User: What surface does this nanobody cover on its target, Immunity protein 8 from Bacillota?

Expert: It lies across several strands, neighbouring loops and part of a helix, where aromatic and small nonpolar side chains mix with charged ones. All structures and binding outcomes here are computed predictions, not experimental findings.

User: Here are the sequences, each numbered sequentially, with no antibody numbering scheme.

Target: MVVPVLKATHTFFEPETEDDFCIAVVADIGVLNSDGADQFYFSVISPKAIIKELEDVKVLNGRGYLIVQKFNLDIVRKEINKILEDCIRPTWDEVAKAINRHLNWEYDNIQYETLEEAMARLNKDN

Starting binder: QVQLVETGGGLVQAGGSLRLSCATSGFTLDRYWVGWYRQAPGKERELVASIYRLGFIQYADSVKGRFTISRDNAKNTISLEMNSLKPDDTAVYYCNILGSPGLREENWGQGTQVTVSS

This is the structural model for those sequences.
Amino acid sequence: MVVPVLKATHTFFEPETEDDFCIAVVADIGVLNSDGADQFYFSVISPKAIIKELEDVKVLNGRGYLIVQKFNLDIVRKEINKILEDCIRPTWDEVAKAINRHLNWEYDNIQYETLEEAMARLNKDN
Amino acid sequence: QVQLVETGGGLVQAGGSLRLSCATSGFTLDRYWVGWYRQAPGKERELVASIYRLGFIQYADSVKGRFTISRDNAKNTISLEMNSLKPDDTAVYYCNILGSPGLREENWGQGTQVTVSS
Repeated sequence: MVVPVLKATHTFFEPETEDDFCIAVVADIGVLNSDGADQFYFSVISPKAIIKELEDVKVLNGRGYLIVQKFNLDIVRKEINKILEDCIRPTWDEVAKAINRHLNWEYDNIQYETLEEAMARLNKDN
Repeated sequence: QVQLVETGGGLVQAGGSLRLSCATSGFTLDRYWVGWYRQAPGKERELVASIYRLGFIQYADSVKGRFTISRDNAKNTISLEMNSLKPDDTAVYYCNILGSPGLREENWGQGTQVTVSS
């Protein structure tokens, strides 16, 4: 069985206000006692930011978000560790897919446009 | 395969404006934060603006009020409108998915040069 371990979390910007934010976070998750990690992308978002976005859209899909009142990476790391407890599988690929139900795996859901769509876009932009 | 192609750079006088464009393919744009980075000669790449979906945007302090990031989901493009340009904005500009500090090198495009003369 392959056991996932949180190796690091990374942020890029600070919250502008204490209670109104949406912050990009990247989790480096790998195998216990192995070098390396894959990147898993998500957002840490406050209730006020959700309410503001809902003024512009009818639905906000909750996948890929962790909702917190105040930005605190310790709380975020604890939640990631709870997710990882339920992601033990026979192979890394299966582990990463299980994590991907919550956090966006860097190698998952790469959506290719059709060949026709890609050719039309590239020709138009050339 | 993830592809990001930057265009729109050029030479402009201080106080001028440019609009950069990033054509993306090979990933679901809505699932990731995408940003504009810049790299001046002899310096590290720095993230100057990022966007998630339509409503979540952040800027570095050095560009706030002057740069505007936006995206067009129909065209799979991310744009950076740069106003009130300064010589210190001179750099190669790149777009990419936001990643860990040790960003994977295989995902970077060629970039687009922005040169601001005084």

Take a mutant with tyrosine in place of Phe27, proline in place of Leu98, lysine in place of Ser100 and alanine in place of Pro101. What happens?

Expert: Binder Phe27 has no stable contact, while in CDR3, Leu98 rests on target Phe12, Ser100 and Pro101 meet target His10, and Ser100's backbone bonds to target Gln39. Predicted affinity falls sharply, so the start remains the working design. The tyrosine reaches target Ile110 and the proline keeps Phe12, but the lysine and alanine move to target Glu106. CDR1 loses hydrogen bonds to target Asn104 and Trp105. Relocating a proline may reshape CDR3, though no mutation is isolated.

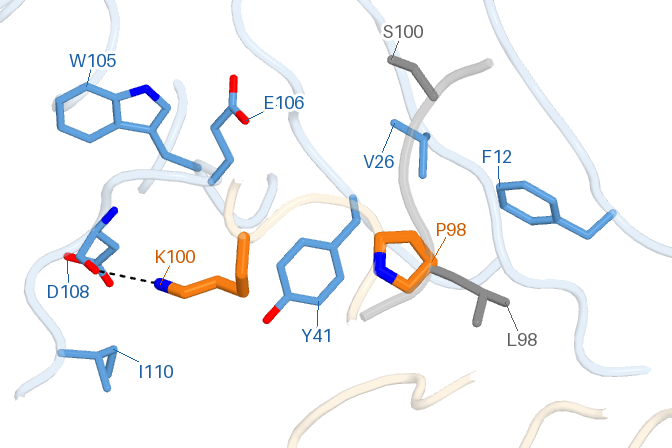
Lysine in place of Ser100 and proline in place of Leu98, with the old binder overlaid on the new pose, old side chains gray, new ones orange, and target residues including Phe12 and Glu106 blue. The close-ups each come from a single predicted structure, whose polar contacts are dashed; some don't hold up in repeat predictions, and the text doesn't count them.

User: What about leucine in place of Phe27, glycine in place of Trp33, tyrosine in place of Arg53 and phenylalanine in place of Leu98?

Expert: Binder Trp33 covers target Cys22, Ile23 and Ala24 and hydrogen-bonds to Ser43. Binder Arg53 grazes target Leu60 and Tyr65; the other two sit as before. Predicted binding is far weaker, and the mutant is dropped. It cannot be placed reliably, so its contacts are unknown. Stripping the tryptophan ring from the strands is one plausible cause.

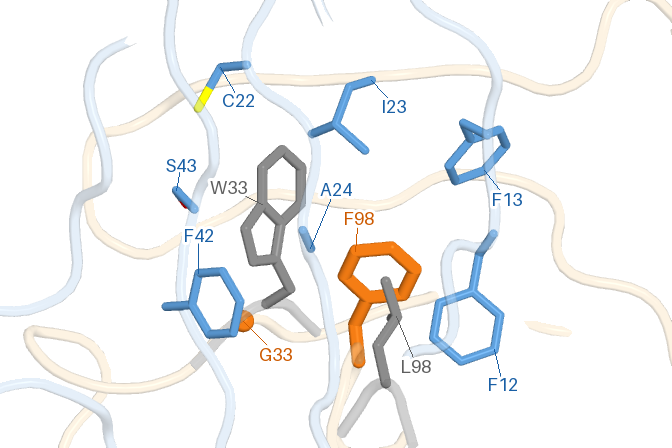
Phenylalanine in place of Leu98 and glycine in place of Trp33, with target Phe12, Cys22, Ala24 and Ser43.

User: And arginine in place of Gly55?

Expert: This CDR2 glycine only skims target Glu53. Predicted affinity is about unchanged, and the working design stays. The arginine lies against target Lys52, bonds to its backbone and forms a salt bridge with target Asp56. Binder Tyr32 loses target Asn104 and Trp105, which may offset those gains.

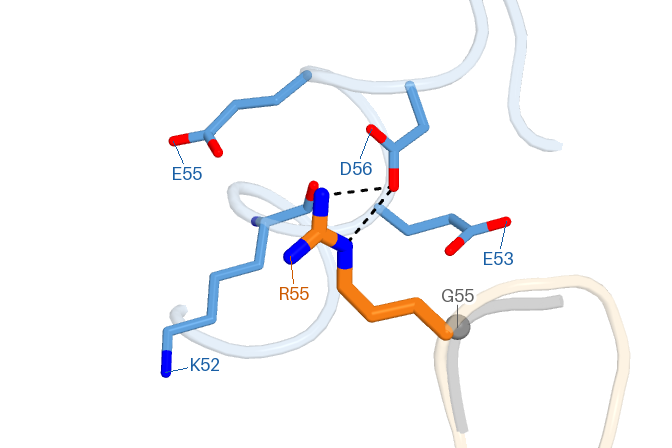
Arginine in place of Gly55, with target Lys52, Glu53, Glu55 and Asp56.

User: What does asparagine in place of Gln58 do?

Expert: The glutamine leans on target Phe13 and bonds to the backbone of target Glu14. Predicted binding holds roughly level, so the start is retained. The shorter amide keeps Phe13 but loses the hydrogen bond, suggesting that bond contributes little.

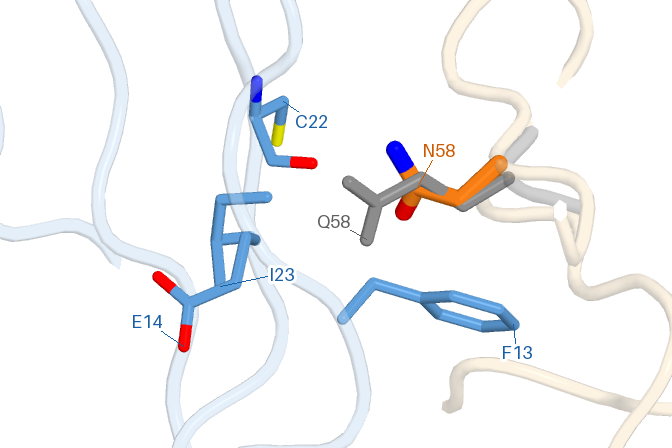
Asparagine in place of Gln58, with target Phe13 and Glu14.

User: Suppose arginine in place of Gly55 and asparagine in place of Gln58 join aspartate in place of Arg31 and isoleucine in place of Gly99?

Expert: Binder Arg31 bonds to target Asn104 and Asn109 but sits near the like-charged target Arg63. Binder Gly99 brushes target Phe12, Val26, Gln39 and Tyr41. Predicted affinity rises, and this mutant becomes the working design.

The binder shifts. Its isoleucine presses on target Tyr41, which the aspartate grazes and binder Ile97 leaves. The new arginine pairs with target Glu55 and Asp56, and the asparagine keeps Phe13. Binder Val2, Arg53 and Lys64 gain target Tyr112, Leu60 and Glu16 respectively, while binder Tyr32 again loses Asn104 and Trp105. Relieving repulsion and covering an aromatic ring may both help, but the credit cannot be divided.

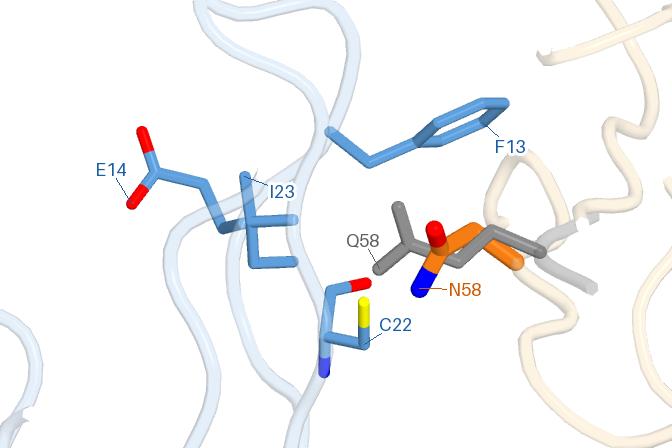
Asparagine in place of Gln58 in the combined mutant, with target Phe13, Glu14 and Cys22.

User: How about lysine in place of Asp31, tryptophan in place of Tyr32, tyrosine in place of Phe56 and tryptophan in place of Ile99?

Expert: Binder Asp31 skims target Tyr41, Tyr32 and Ile99 lie against it, and Tyr32 also meets target Ile110. Binder Phe56 nestles among target Cys22, Ile45, Ala49, Glu53 and Tyr65. Predicted affinity falls steeply, so none is kept. Both tryptophans touch Tyr41, the lysine restores positive charge near target Arg63, and the new tyrosine bonds to Ala49's backbone but loses Tyr65. Repulsion, added bulk or a hydroxyl in a mostly nonpolar pocket could be responsible.

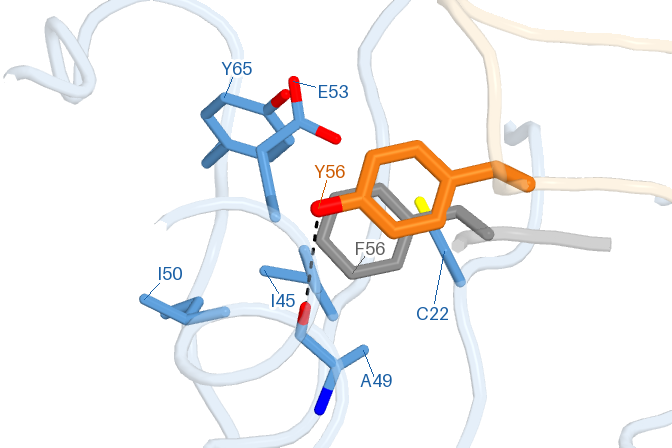
Tyrosine in place of Phe56, with target Cys22, Ile45, Ala49, Glu53 and Tyr65.

User: What follows from asparagine in place of Tyr32, serine in place of Asn58, glycine in place of Ser100 and isoleucine in place of Pro101?

Expert: On the target, the tyrosine contacts Tyr41 and Ile110, the old asparagine Phe13, the old serine Glu106, and the proline Glu106 and Tyr112. Predicted binding is weaker, and the working design stands. The isoleucine reaches Tyr41 and Ile110 and the new serine keeps Phe13, but binder positions 32 and 100 retain only glancing contacts. The smaller side chains may give up more than isoleucine adds.

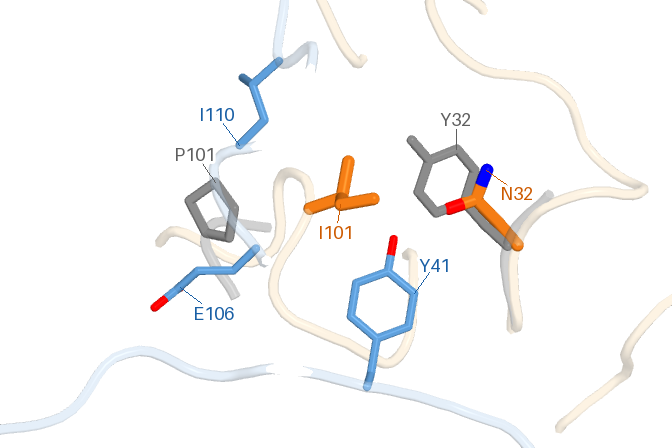
Isoleucine in place of Pro101 and asparagine in place of Tyr32, with the old binder overlaid on the new pose beside target Tyr41, Glu106 and Ile110.

User: And asparagine in place of Asp31, glutamine in place of Arg53, aspartate in place of Asn58 and valine in place of Tyr59?

Expert: Binder Arg53 lies along target Glu53 and Leu60 and bonds to Tyr65. Binder Asp31 skims target Tyr41, while Asn58 and, faintly, Tyr59 meet target Phe13. This mutant's predicted binding is much weaker, and it is set aside. The glutamine hardly reaches the target. The binder shifts, gaining contacts with target Leu115, Met119 and Arg121 while its Ile99 leaves Tyr41. Losing arginine's reach and charge beside a glutamate may contribute.

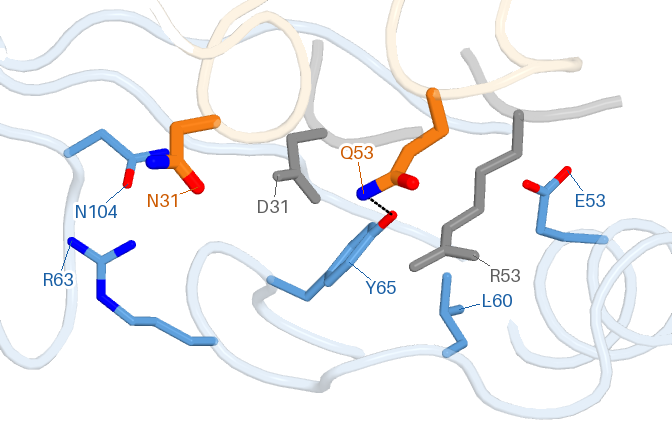
Glutamine in place of Arg53 and asparagine in place of Asp31, with target Glu53, Leu60, Tyr65 and Asn104.

User: What of histidine in place of Tyr32, with glycine in place of Leu54, Arg55 and Ser100?

Expert: On the target, the tyrosine covers Tyr41 and Ile110, the leucine brushes Glu53 and Asp56, the arginine engages Lys52, Glu55 and Asp56, and the serine bonds to Glu106. Predicted affinity falls, so nothing carries forward. The histidine bonds to target Tyr112, but the glycines scarcely touch anything. Lost contacts and floppier loops are both plausible costs.

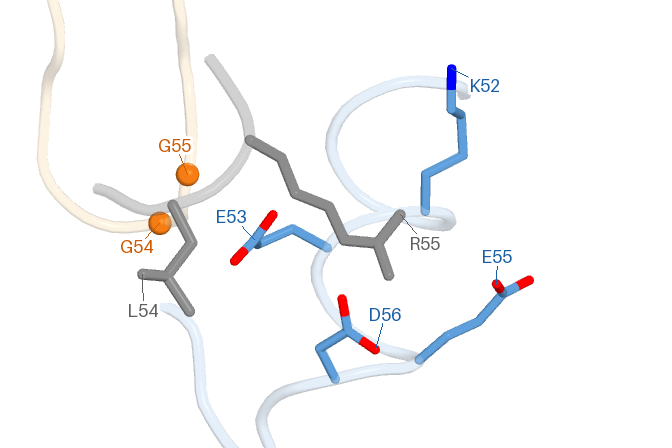
Glycine in place of Arg55 and Leu54, with target Lys52, Glu53, Glu55 and Asp56.

User: Consider histidine in place of Arg55, lysine in place of Ser100, phenylalanine in place of Pro101 and methionine in place of Gly102.

Expert: The arginine and serine sit as just described, the proline rests on target Glu106 and Tyr112, and the glycine grazes Tyr112. Predicted binding is stronger, and all four enter the working design. The histidine lies against target Glu53 and Asp56, bonding to the former through its backbone and the latter through its ring. The lysine runs along target Gln39, its backbone bonding to target Tyr41. The phenylalanine and methionine find no lasting partner, and binder Tyr32 leaves Tyr41. The new hydrogen bonds may explain the gain, although the same lysine appears in an earlier mutant with far lower predicted affinity.

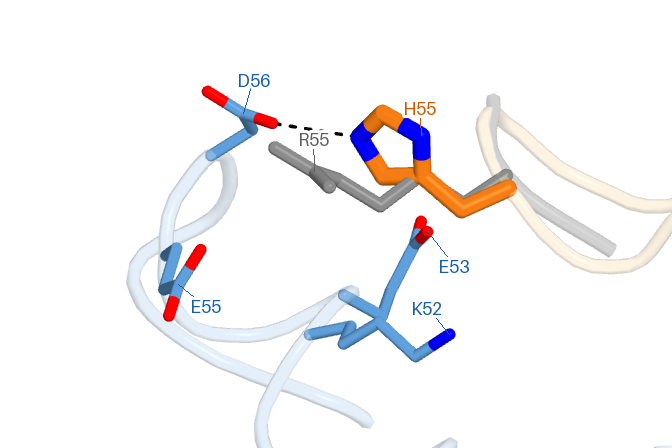
Histidine in place of Arg55, with target Lys52, Glu53, Glu55 and Asp56.

User: How does histidine in place of Asn58 fare?

Expert: The asparagine sits against target Phe13. Predicted affinity falls a long way, so asparagine stays. The histidine keeps Phe13 and bonds to the backbone of target Cys22. Some neighbours gain contacts, but binder Leu47, Phe56 and Lys64 lose target Phe12, Tyr65 and Glu16 respectively. A rigid ring may disturb the surrounding fit where either amide is accommodated.

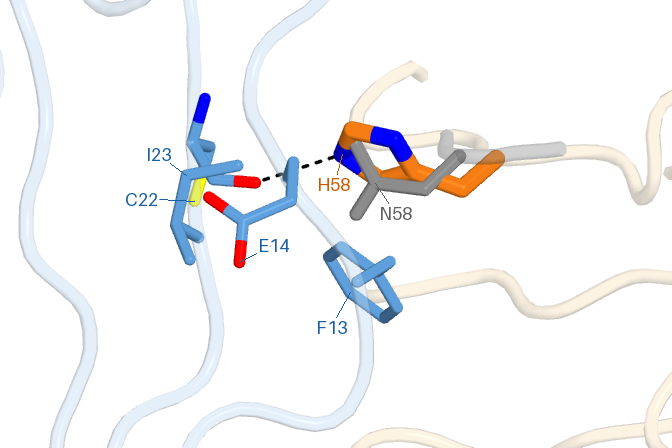
Histidine in place of Asn58, with target Phe13 and Cys22.

User: And phenylalanine in place of His55?

Expert: The histidine touches and hydrogen-bonds to target Glu53 and Asp56. Predicted binding becomes far weaker, and the mutation is discarded. Phenylalanine merely rests on Asp56, suggesting that a ring without polar groups suits this acidic patch poorly.

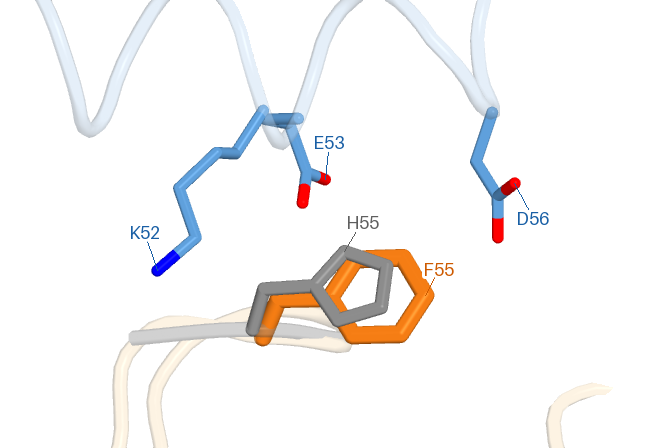
Phenylalanine in place of His55, with target Lys52, Glu53 and Asp56.

User: What about glycine in place of His55?

Expert: The same two acidic contacts are at stake. Predicted affinity falls heavily, so histidine remains. Glycine only skims target Glu53. Since arginine merely matches glycine in the starting binder, histidine's particular fit in this design probably matters more than polar contacts as such.

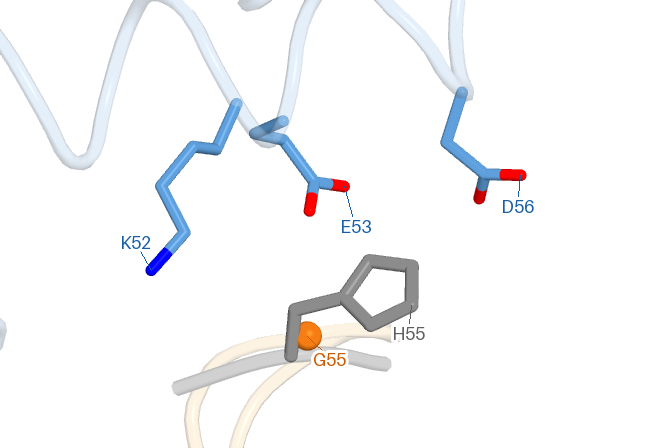
Glycine in place of His55, with target Lys52, Glu53 and Asp56.

User: What happens with asparagine in place of Arg53, tryptophan in place of both Asn58 and Tyr59, and isoleucine in place of Leu103?

Expert: On the target, the arginine contacts Leu60 and Tyr65 and the old asparagine Phe13, while the tyrosine brushes Phe13 and Glu16, and the leucine Phe12. Predicted binding is much weaker, leaving the working design unchanged. No trustworthy arrangement emerges, so contacts cannot explain it. Crowding near Phe13 and losing the arginine are possibilities.

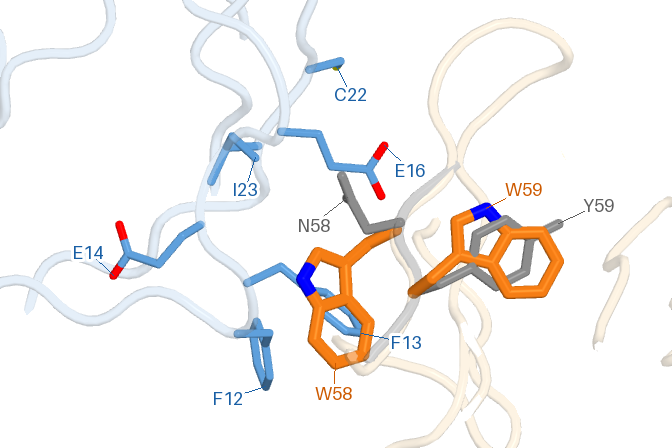
Tryptophan in place of Asn58 and Tyr59, with the mutant overlaid on the earlier design's pose beside target Phe12, Phe13 and Glu16.

User: And lysine in place of Tyr52?

Expert: This binder tyrosine leans on target Tyr65. Predicted affinity rises, and the mutation is kept. The lysine hydrogen-bonds to Tyr65, binder Phe56 gains target Leu60, and binder Asn58 bonds to the backbone of target Cys22. A slimmer, flexible side chain may let CDR2 settle more snugly.

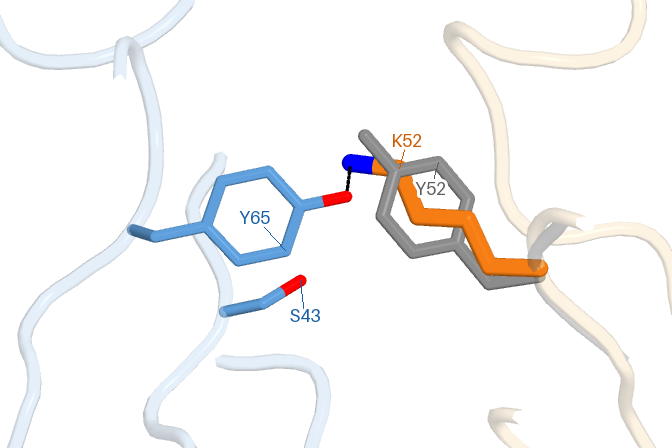
Lysine in place of Tyr52, with target Ser43 and Tyr65.

User: Which design is best overall?

Expert: That one, with far stronger predicted binding than the start. It carries Asp31, Lys52, His55, Asn58, Ile99, Lys100, Phe101 and Met102.

Final binder: QVQLVETGGGLVQAGGSLRLSCATSGFTLDDYWVGWYRQAPGKERELVASIKRLHFINYADSVKGRFTISRDNAKNTISLEMNSLKPDDTAVYYCNILIKFMLREENWGQGTQVTVSS

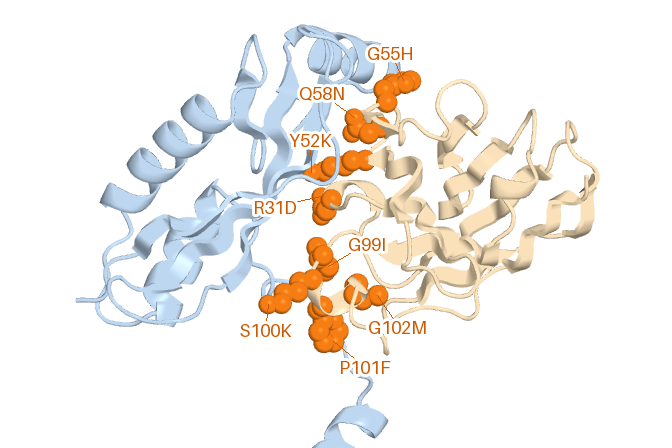
The whole final complex, with the target pale blue, the binder pale orange and side chains that differ from the start as orange spheres.

User: So what does this target want from a binder?

Expert: The predictions favor a nonpolar centre edged with well-fitted polar groups. Binder Trp33 covers target Cys22 and Ala24, and binder Phe56 fills the pocket around target Ile45, Leu60 and Tyr65. Binder Leu47 and Leu98 cover target Phe12, Ile99 meets target Tyr41, and Tyr32 meets target Ile110. Binder Arg53 and Lys64 pair with target Glu53 and Glu16, while Lys100 lies along target Gln39.

Single mutations give the clearest evidence, all in the binder's CDR2: lysine at 52 for target Tyr65, histidine at 55 for the acidic helix, and an amide at 58 beside target Phe13. The predictions disfavor phenylalanine or glycine replacing that histidine, and histidine at 58. Less certainly, because the mutations come in groups, they also argue against positive charge at binder position 31, a hydroxyl on Phe56, and shrinking Tyr32, Trp33 or Arg53.